# Fitting an antibody to a stress-response barrel protein

The surface this antibody covers runs from a helical stretch, rich in charged and polar side chains, onto neighboring strands with a more hydrophobic character. It belongs to a stress-response A/B barrel domain-containing protein from the Bacteroidota/Chlorobiota group.

Target sequence: MLKHIVMFKLKEDYQGKDKSSLAKEIKEALEKLPSLIPQIKHYEVGINQLDDPRAYDIVLVSAFENKDELEIYRNHSAHKKTLEFILERALDAKVVDYFI

Starting antibody Fv: VH: DVQLQESGPSLVKPSQTLSLTCSVTGDSVSPFEQSWIRKFPGNRLEYMGYVDYTGDTYYNPSLKSRISITRDTSKNQYYLDLNSVTTEDTATYYCANYMDKYWGQGTLVTVSA VL: DIVLTQSPATLSVTPGNSVSLSCRASQSVDDSLHWYQQKSHESPRLLIKFADERHSGIPSRFSGSGSGTDFTLSINSVETEDFGMYFCQQDATPPHTFGGGTKLEIK

All structures and binding outcomes here are computer predictions, not measurements. Antibody residues are marked HC (heavy chain) or LC (light chain) and numbered sequentially along each chain; unmarked residues are the target's. Each round edits the working design, the best so far, and is compared with it.

## Round 1

What happens on changing LC aspartate 31 to serine and LC serine 32 to histidine? LC Asp31 hydrogen-bonds to Ser77 and forms a salt bridge with Lys81, while LC Ser32 grazes Asn75 and Ser77.

Result: The variant is predicted to bind far worse and is dropped. It cannot be placed reliably on the target, so the lost charge pair is only a possible cause.

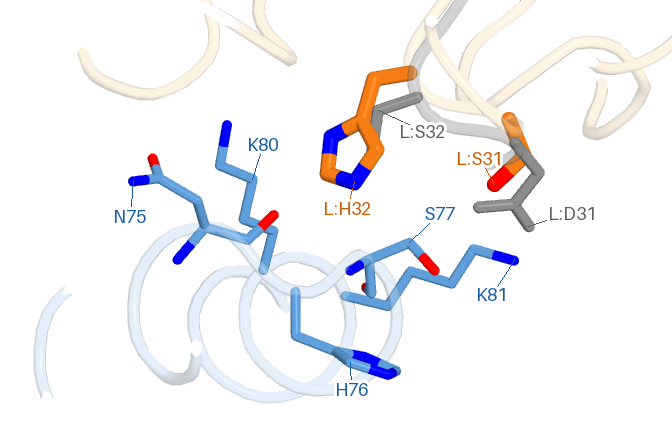
LC aspartate 31 to serine and LC serine 32 to histidine near Ser77 and Lys81, with old side chains gray, new ones orange and target residues blue. Dashes in these pictures mark polar contacts in a single prediction; only those that persist from model to model count as bonds in the text.

## Round 2

What about HC serine 30 to tyrosine, HC proline 31 to valine, LC lysine 49 to tyrosine and LC aspartate 91 to glutamate? HC Ser30 brushes Leu91 and Asp92, and HC Pro31 rests on Leu87, Asp92 and Ala93. LC Lys49 pairs with Glu84. LC Asp91 holds Lys80 through packing, a salt bridge and a backbone hydrogen bond.

Result: This is expected to be a weaker binder and is set aside. HC Tyr30 reaches Leu87, but LC Glu91 keeps only the salt bridge. The antibody shifts, losing packing on Phe8, Leu83 and Val95, which may outweigh its new contacts.

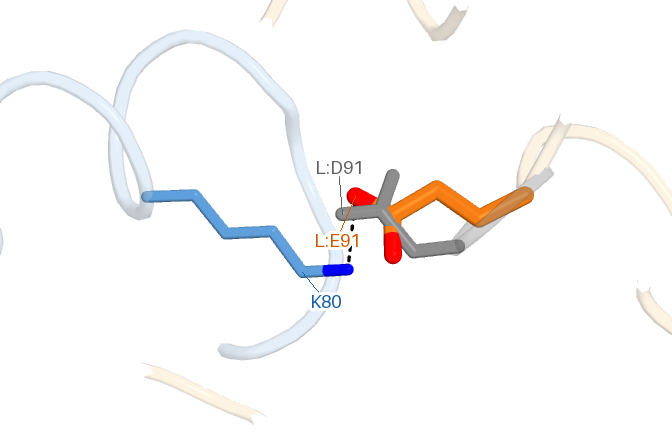
LC aspartate 91 to glutamate, beside Lys80.

## Round 3

How does the design respond to LC serine 32 to arginine with LC aspartate 91 to alanine? LC Ser32 lies at the fringe of Asn75 and Ser77; LC Asp91 grips Lys80.

Result: The pair is computed to be strongly unfavorable and is discarded. No dependable complex emerges. Removing an acid and adding a base plausibly suits this lysine-bearing helix poorly.

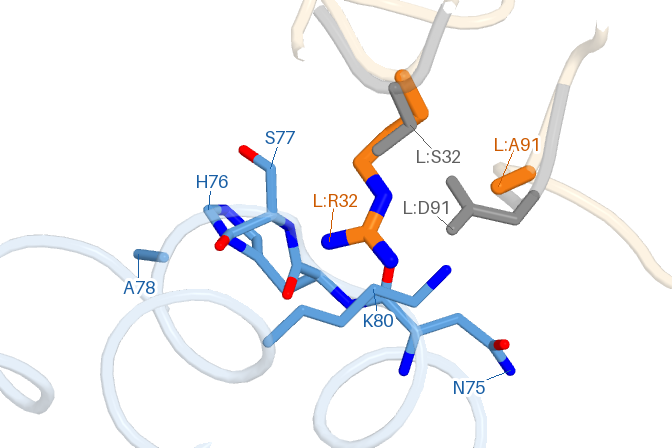
LC serine 32 to arginine and LC aspartate 91 to alanine, overlaid on the earlier pose near Asn75, Ser77 and Lys80.

## Round 4

What follows from HC proline 31 to asparagine and LC alanine 92 to proline? HC Pro31 sits against Leu87, Asp92 and Ala93, while LC Ala92 skims Asn75 and Lys80.

Result: Predicted binding is worse, so the starting design stays. LC Pro92 keeps the same faint contacts, and HC Asn31 only brushes the target. Lost packing or altered loop shape could be responsible.

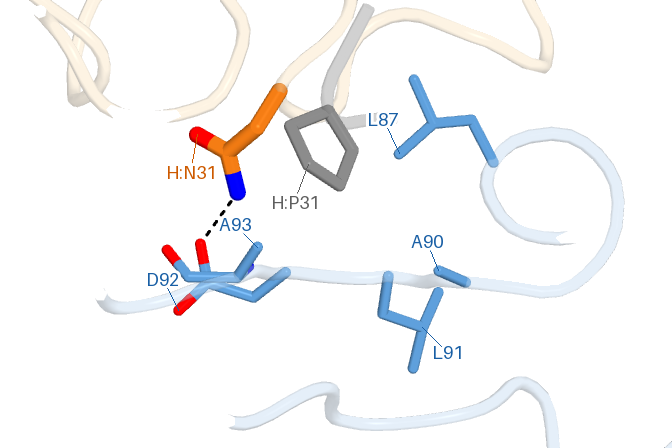
HC proline 31 to asparagine, near Leu87, Asp92 and Ala93.

## Round 5

What about HC proline 31 to arginine with LC histidine 96 to tyrosine? HC Pro31 still covers Leu87, Asp92 and Ala93, and LC His96 just reaches Asn75.

Result: The variant is predicted to bind better and becomes the working design. HC Arg31 finds no lasting partner, but LC Tyr96 hydrogen-bonds to Asn75 and Lys80. Elsewhere, HC Asp27 pairs with Lys11, HC Ser28 bonds to the Ala90 backbone and HC Phe32 meets Leu91. The tyrosine's longer reach, the resettled heavy-chain loop or both may help.

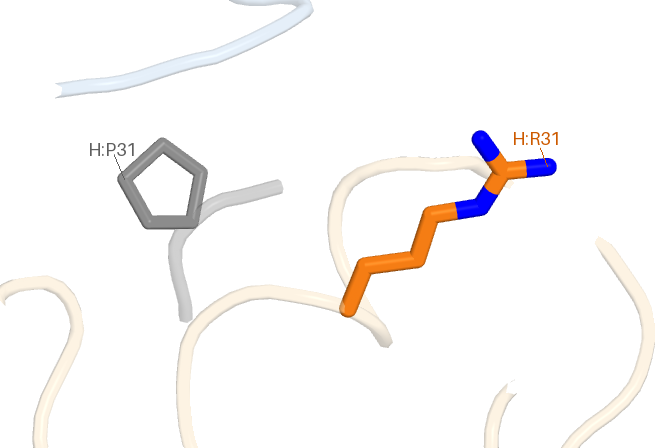
HC proline 31 to arginine, with the old binder overlaid on the new pose and no target residue close enough to draw.

## Round 6

What comes of HC aspartate 27 to glutamine, HC tyrosine 98 to methionine, LC aspartate 31 to asparagine and LC aspartate 91 to glutamate? HC Asp27 pairs with Lys11, and HC Tyr98 leans on Glu84. LC Asp31 engages Ser77 and Lys81; LC Asp91 holds Lys80.

Result: A far weaker binder is expected, and nothing is kept. The pose is too uncertain to read, though disturbing several aspartate–lysine pairs together is a plausible cause.

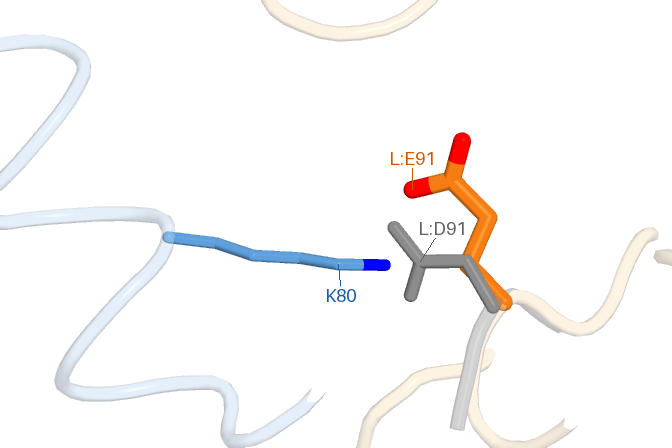
LC aspartate 91 to glutamate, shown with Lys80.

## Round 7

How do HC phenylalanine 32 to tryptophan, HC threonine 54 to leucine, HC tyrosine 98 to phenylalanine and HC methionine 99 to phenylalanine fare? HC Phe32 covers Leu87 and Ala90 through Asp92, and HC Thr54 touches Val95. HC Tyr98 and HC Met99 meet Glu84, the latter also Lys80.

Result: The set is computed to be favorable and is carried forward. HC Trp32 keeps its packing and hydrogen-bonds to the Leu87 backbone, as an indole NH can. HC Leu54 adds Ala93, HC Phe98 adds Glu88, and HC Phe99 lies across Leu83, Glu84 and Leu87. Fuller hydrophobic coverage probably outweighs losses such as the HC Asp27 salt bridge, though no edit can be credited alone.

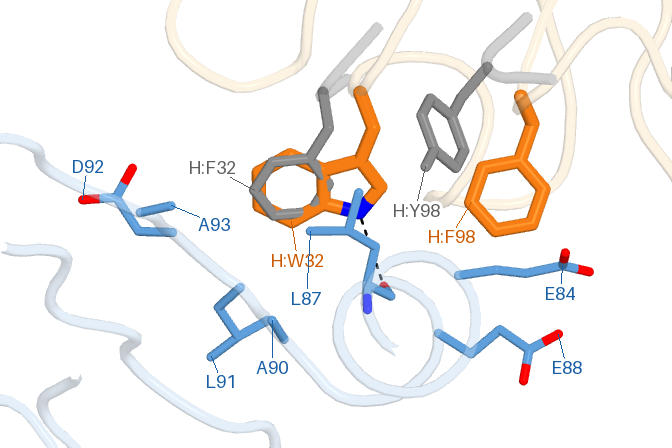
HC phenylalanine 32 to tryptophan and HC tyrosine 98 to phenylalanine, near Glu84, Leu87, Glu88 and Leu91.

## Round 8

What is the effect of HC serine 28 to histidine and HC tyrosine 53 to histidine? HC Ser28 now hydrogen-bonds to Lys11, and HC Tyr53 nestles among Phe8, Leu83, Leu87 and Ala93.

Result: The variant is predicted to bind worse and is dropped. HC His28 trades its bond for contact with Leu91, while HC His53 retains only the leucines. The smaller, more polar ring likely fills this hydrophobic patch less well.

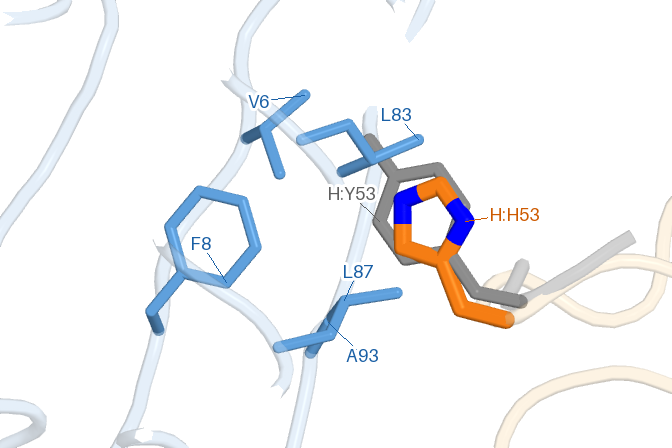
HC tyrosine 53 to histidine, among Phe8, Leu83, Leu87 and Ala93.

## Round 9

What about HC tyrosine 53 to asparagine, HC leucine 54 to tyrosine, HC phenylalanine 98 to glutamine and LC tyrosine 96 to leucine? In order, the old residues contact the Phe8 patch, Ala93 and Val95, Glu84 and Glu88, and Asn75 and Lys80.

Result: The edits are computed to be unfavorable, leaving the working design unchanged. In a shifted pose, HC Tyr54 spreads onto Val6 and Lys94, but HC Asn53 keeps only Leu87, and HC Gln98 and LC Leu96 disengage. The added ring apparently cannot compensate for those removed.

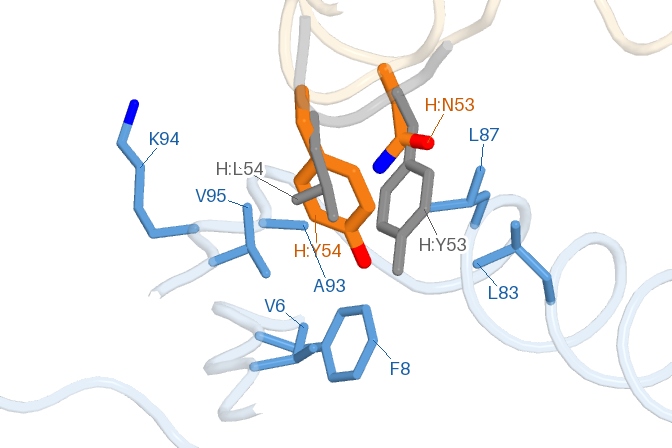
HC leucine 54 to tyrosine and HC tyrosine 53 to asparagine, near Val6, Phe8, Leu87 and Val95.

## Round 10

What happens with HC arginine 31 to proline, HC threonine 57 to proline, HC phenylalanine 98 to tyrosine and HC phenylalanine 99 to leucine? HC Arg31 grazes Leu91, and HC Thr57 has no regular partner. HC Phe98 meets Glu84 and Glu88; HC Phe99 covers Leu83, Glu84 and Leu87.

Result: This is expected to be a much weaker binder and is discarded. HC Leu99 touches Lys80 and Glu84 but misses the leucines, HC Tyr98 disengages, and HC Trp32 loses its hydrogen bond. Reduced packing may be compounded by prolines constraining the loops.

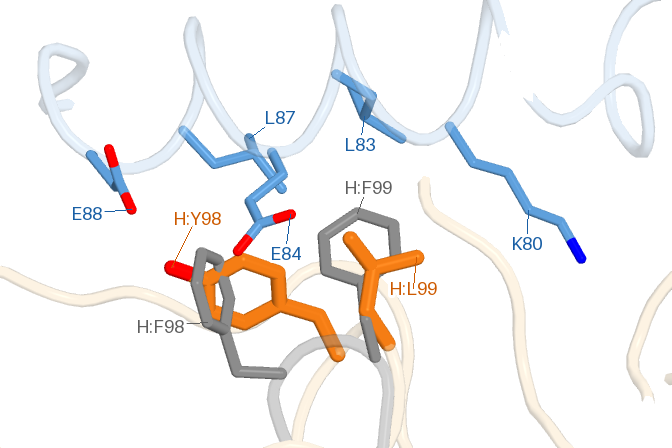
HC phenylalanine 99 to leucine and HC phenylalanine 98 to tyrosine, near Leu83, Glu84, Leu87 and Glu88.

## Round 11

How do HC aspartate 52 to serine, HC aspartate 56 to glutamate, HC phenylalanine 98 to tryptophan and LC aspartate 31 to threonine play out? HC Asp52 skims Arg74, which pairs with HC Asp56. HC Phe98 rests on Glu84 and Glu88, and LC Asp31 holds Ser77 and Lys81.

Result: Worse binding is predicted, so none is kept. HC Glu56 retains Arg74 but approaches the like-charged Asp97. HC Trp98 loses its packing, and LC Thr31 merely brushes Ser77. Repulsion and lost contacts could both contribute.

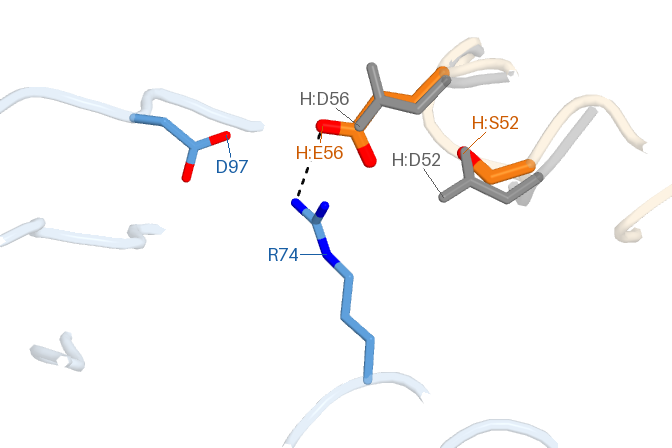
HC aspartate 56 to glutamate and HC aspartate 52 to serine, near Arg74 and Asp97.

## Round 12

What follows from HC leucine 54 to proline and HC lysine 101 to isoleucine? HC Leu54 lies against Ala93 and Val95, and HC Lys101 forms a salt bridge with Glu84.

Result: The variant is predicted to bind far worse and is set aside. HC Pro54 leaves its patch, HC Ile101 hardly reaches Glu84, and HC Trp32 loses its backbone bond. LC Lys49 takes over Glu84, seemingly too little to offset the disrupted heavy-chain fit.

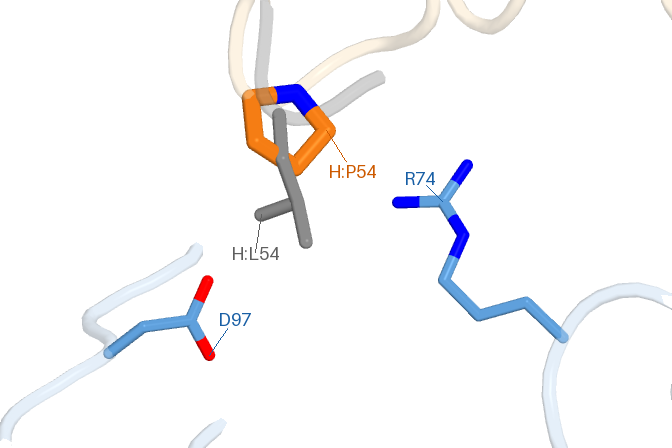
HC leucine 54 to proline near Arg74 and Asp97, with the old binder overlaid on the new pose.

## Round 13

What about LC histidine 55 to leucine and LC proline 94 to serine? LC His55 makes no consistent target contact, while LC Pro94 rests on Asn75.

Result: A stronger binder is expected, and both edits join the working design. LC Ser94 hydrogen-bonds to Glu71, and Arg74 exchanges its salt bridge with HC Asp56 for hydrogen bonds with HC Tyr50 and HC Tyr58. This polar network may explain the gain. LC Leu55 remains out of contact, but an indirect contribution is possible.

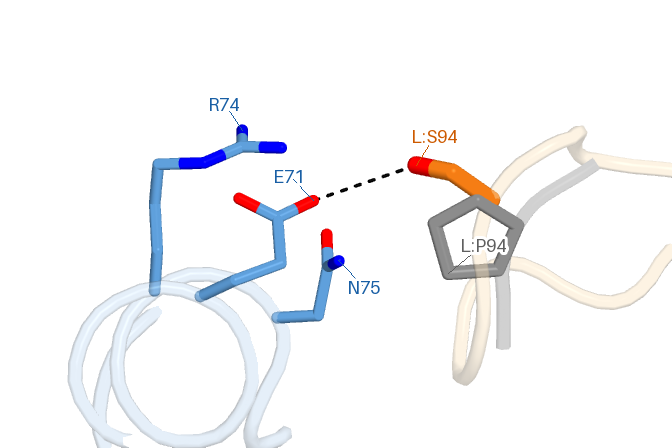
LC proline 94 to serine, near Glu71, Arg74 and Asn75.

## Round 14

How does the design take LC glutamate 53 to tyrosine and LC aspartate 91 to phenylalanine? These acids pair with Lys81 and Lys80, respectively.

Result: The change is computed to be unfavorable and is dropped. LC Tyr53 disengages, LC Phe91 only packs against Lys80, and HC Lys101 loses its Glu84 salt bridge. Aromatic bulk appears a poor substitute for complementary charge here.

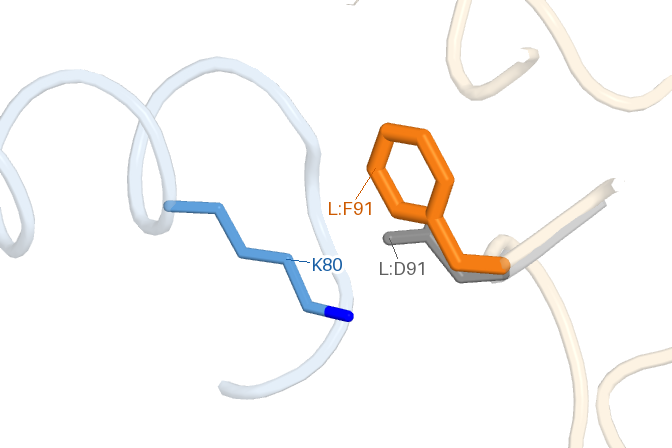
LC aspartate 91 to phenylalanine, beside Lys80.

## Round 15

What comes of HC tyrosine 58 to leucine and LC aspartate 31 to glutamate? HC Tyr58 lies against Arg74 and hydrogen-bonds to it; LC Asp31 engages Ser77 and Lys81.

Result: Predicted binding is far worse, and neither edit is kept. LC Glu31 preserves its partners, but HC Leu58 loses Arg74, and the HC Tyr50 hydrogen bond goes too. That suggests the arginine network matters, although the edits are not tried separately.

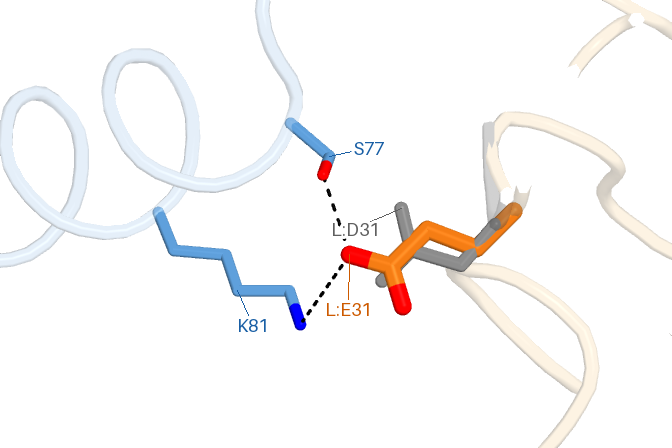
LC aspartate 31 to glutamate, beside Ser77 and Lys81.

## What this target wants

The best design comes from round 13 and also carries the edits of rounds 5 and 7. It is predicted to bind far better than the start, with a confidently modelled interface.

Final sequence: VH: DVQLQESGPSLVKPSQTLSLTCSVTGDSVSRWEQSWIRKFPGNRLEYMGYVDYLGDTYYNPSLKSRISITRDTSKNQYYLDLNSVTTEDTATYYCANFFDKYWGQGTLVTVSA VL: DIVLTQSPATLSVTPGNSVSLSCRASQSVDDSLHWYQQKSHESPRLLIKFADERLSGIPSRFSGSGSGTDFTLSINSVETEDFGMYFCQQDATSPYTFGGGTKLEIK

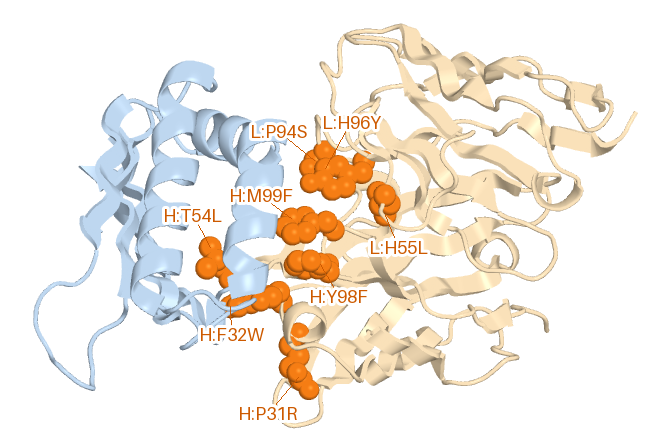
The whole final complex, with the target pale blue, the binder pale orange and side chains that differ from the start as orange spheres.

Over the hydrophobic surface, the predictions favor large side chains: HC Trp32 along Leu87 and the adjoining strand, HC Tyr53 by Phe8, HC Leu54 on Ala93 and Val95, and HC Phe99 across Leu83 and Leu87. HC Phe98 extends the packing to Glu84 and Glu88.

Along the polar helical face, they favor matching charges and hydroxyl groups. LC Asp91 faces Lys80, LC Asp31 and LC Glu53 face Lys81, and HC Lys101 faces Glu84. LC Tyr96 bonds to Asn75 and Lys80, LC Ser94 to Glu71, and HC Tyr50 and HC Tyr58 to Arg74.

They disfavor smaller polar residues at HC 53, proline at HC 54, leucine in place of the hydrogen-bonding HC Tyr58 or LC Tyr96, and replacing LC Asp31 or LC Asp91, even with glutamate. Because every round combines edits, each of these preferences remains an inference.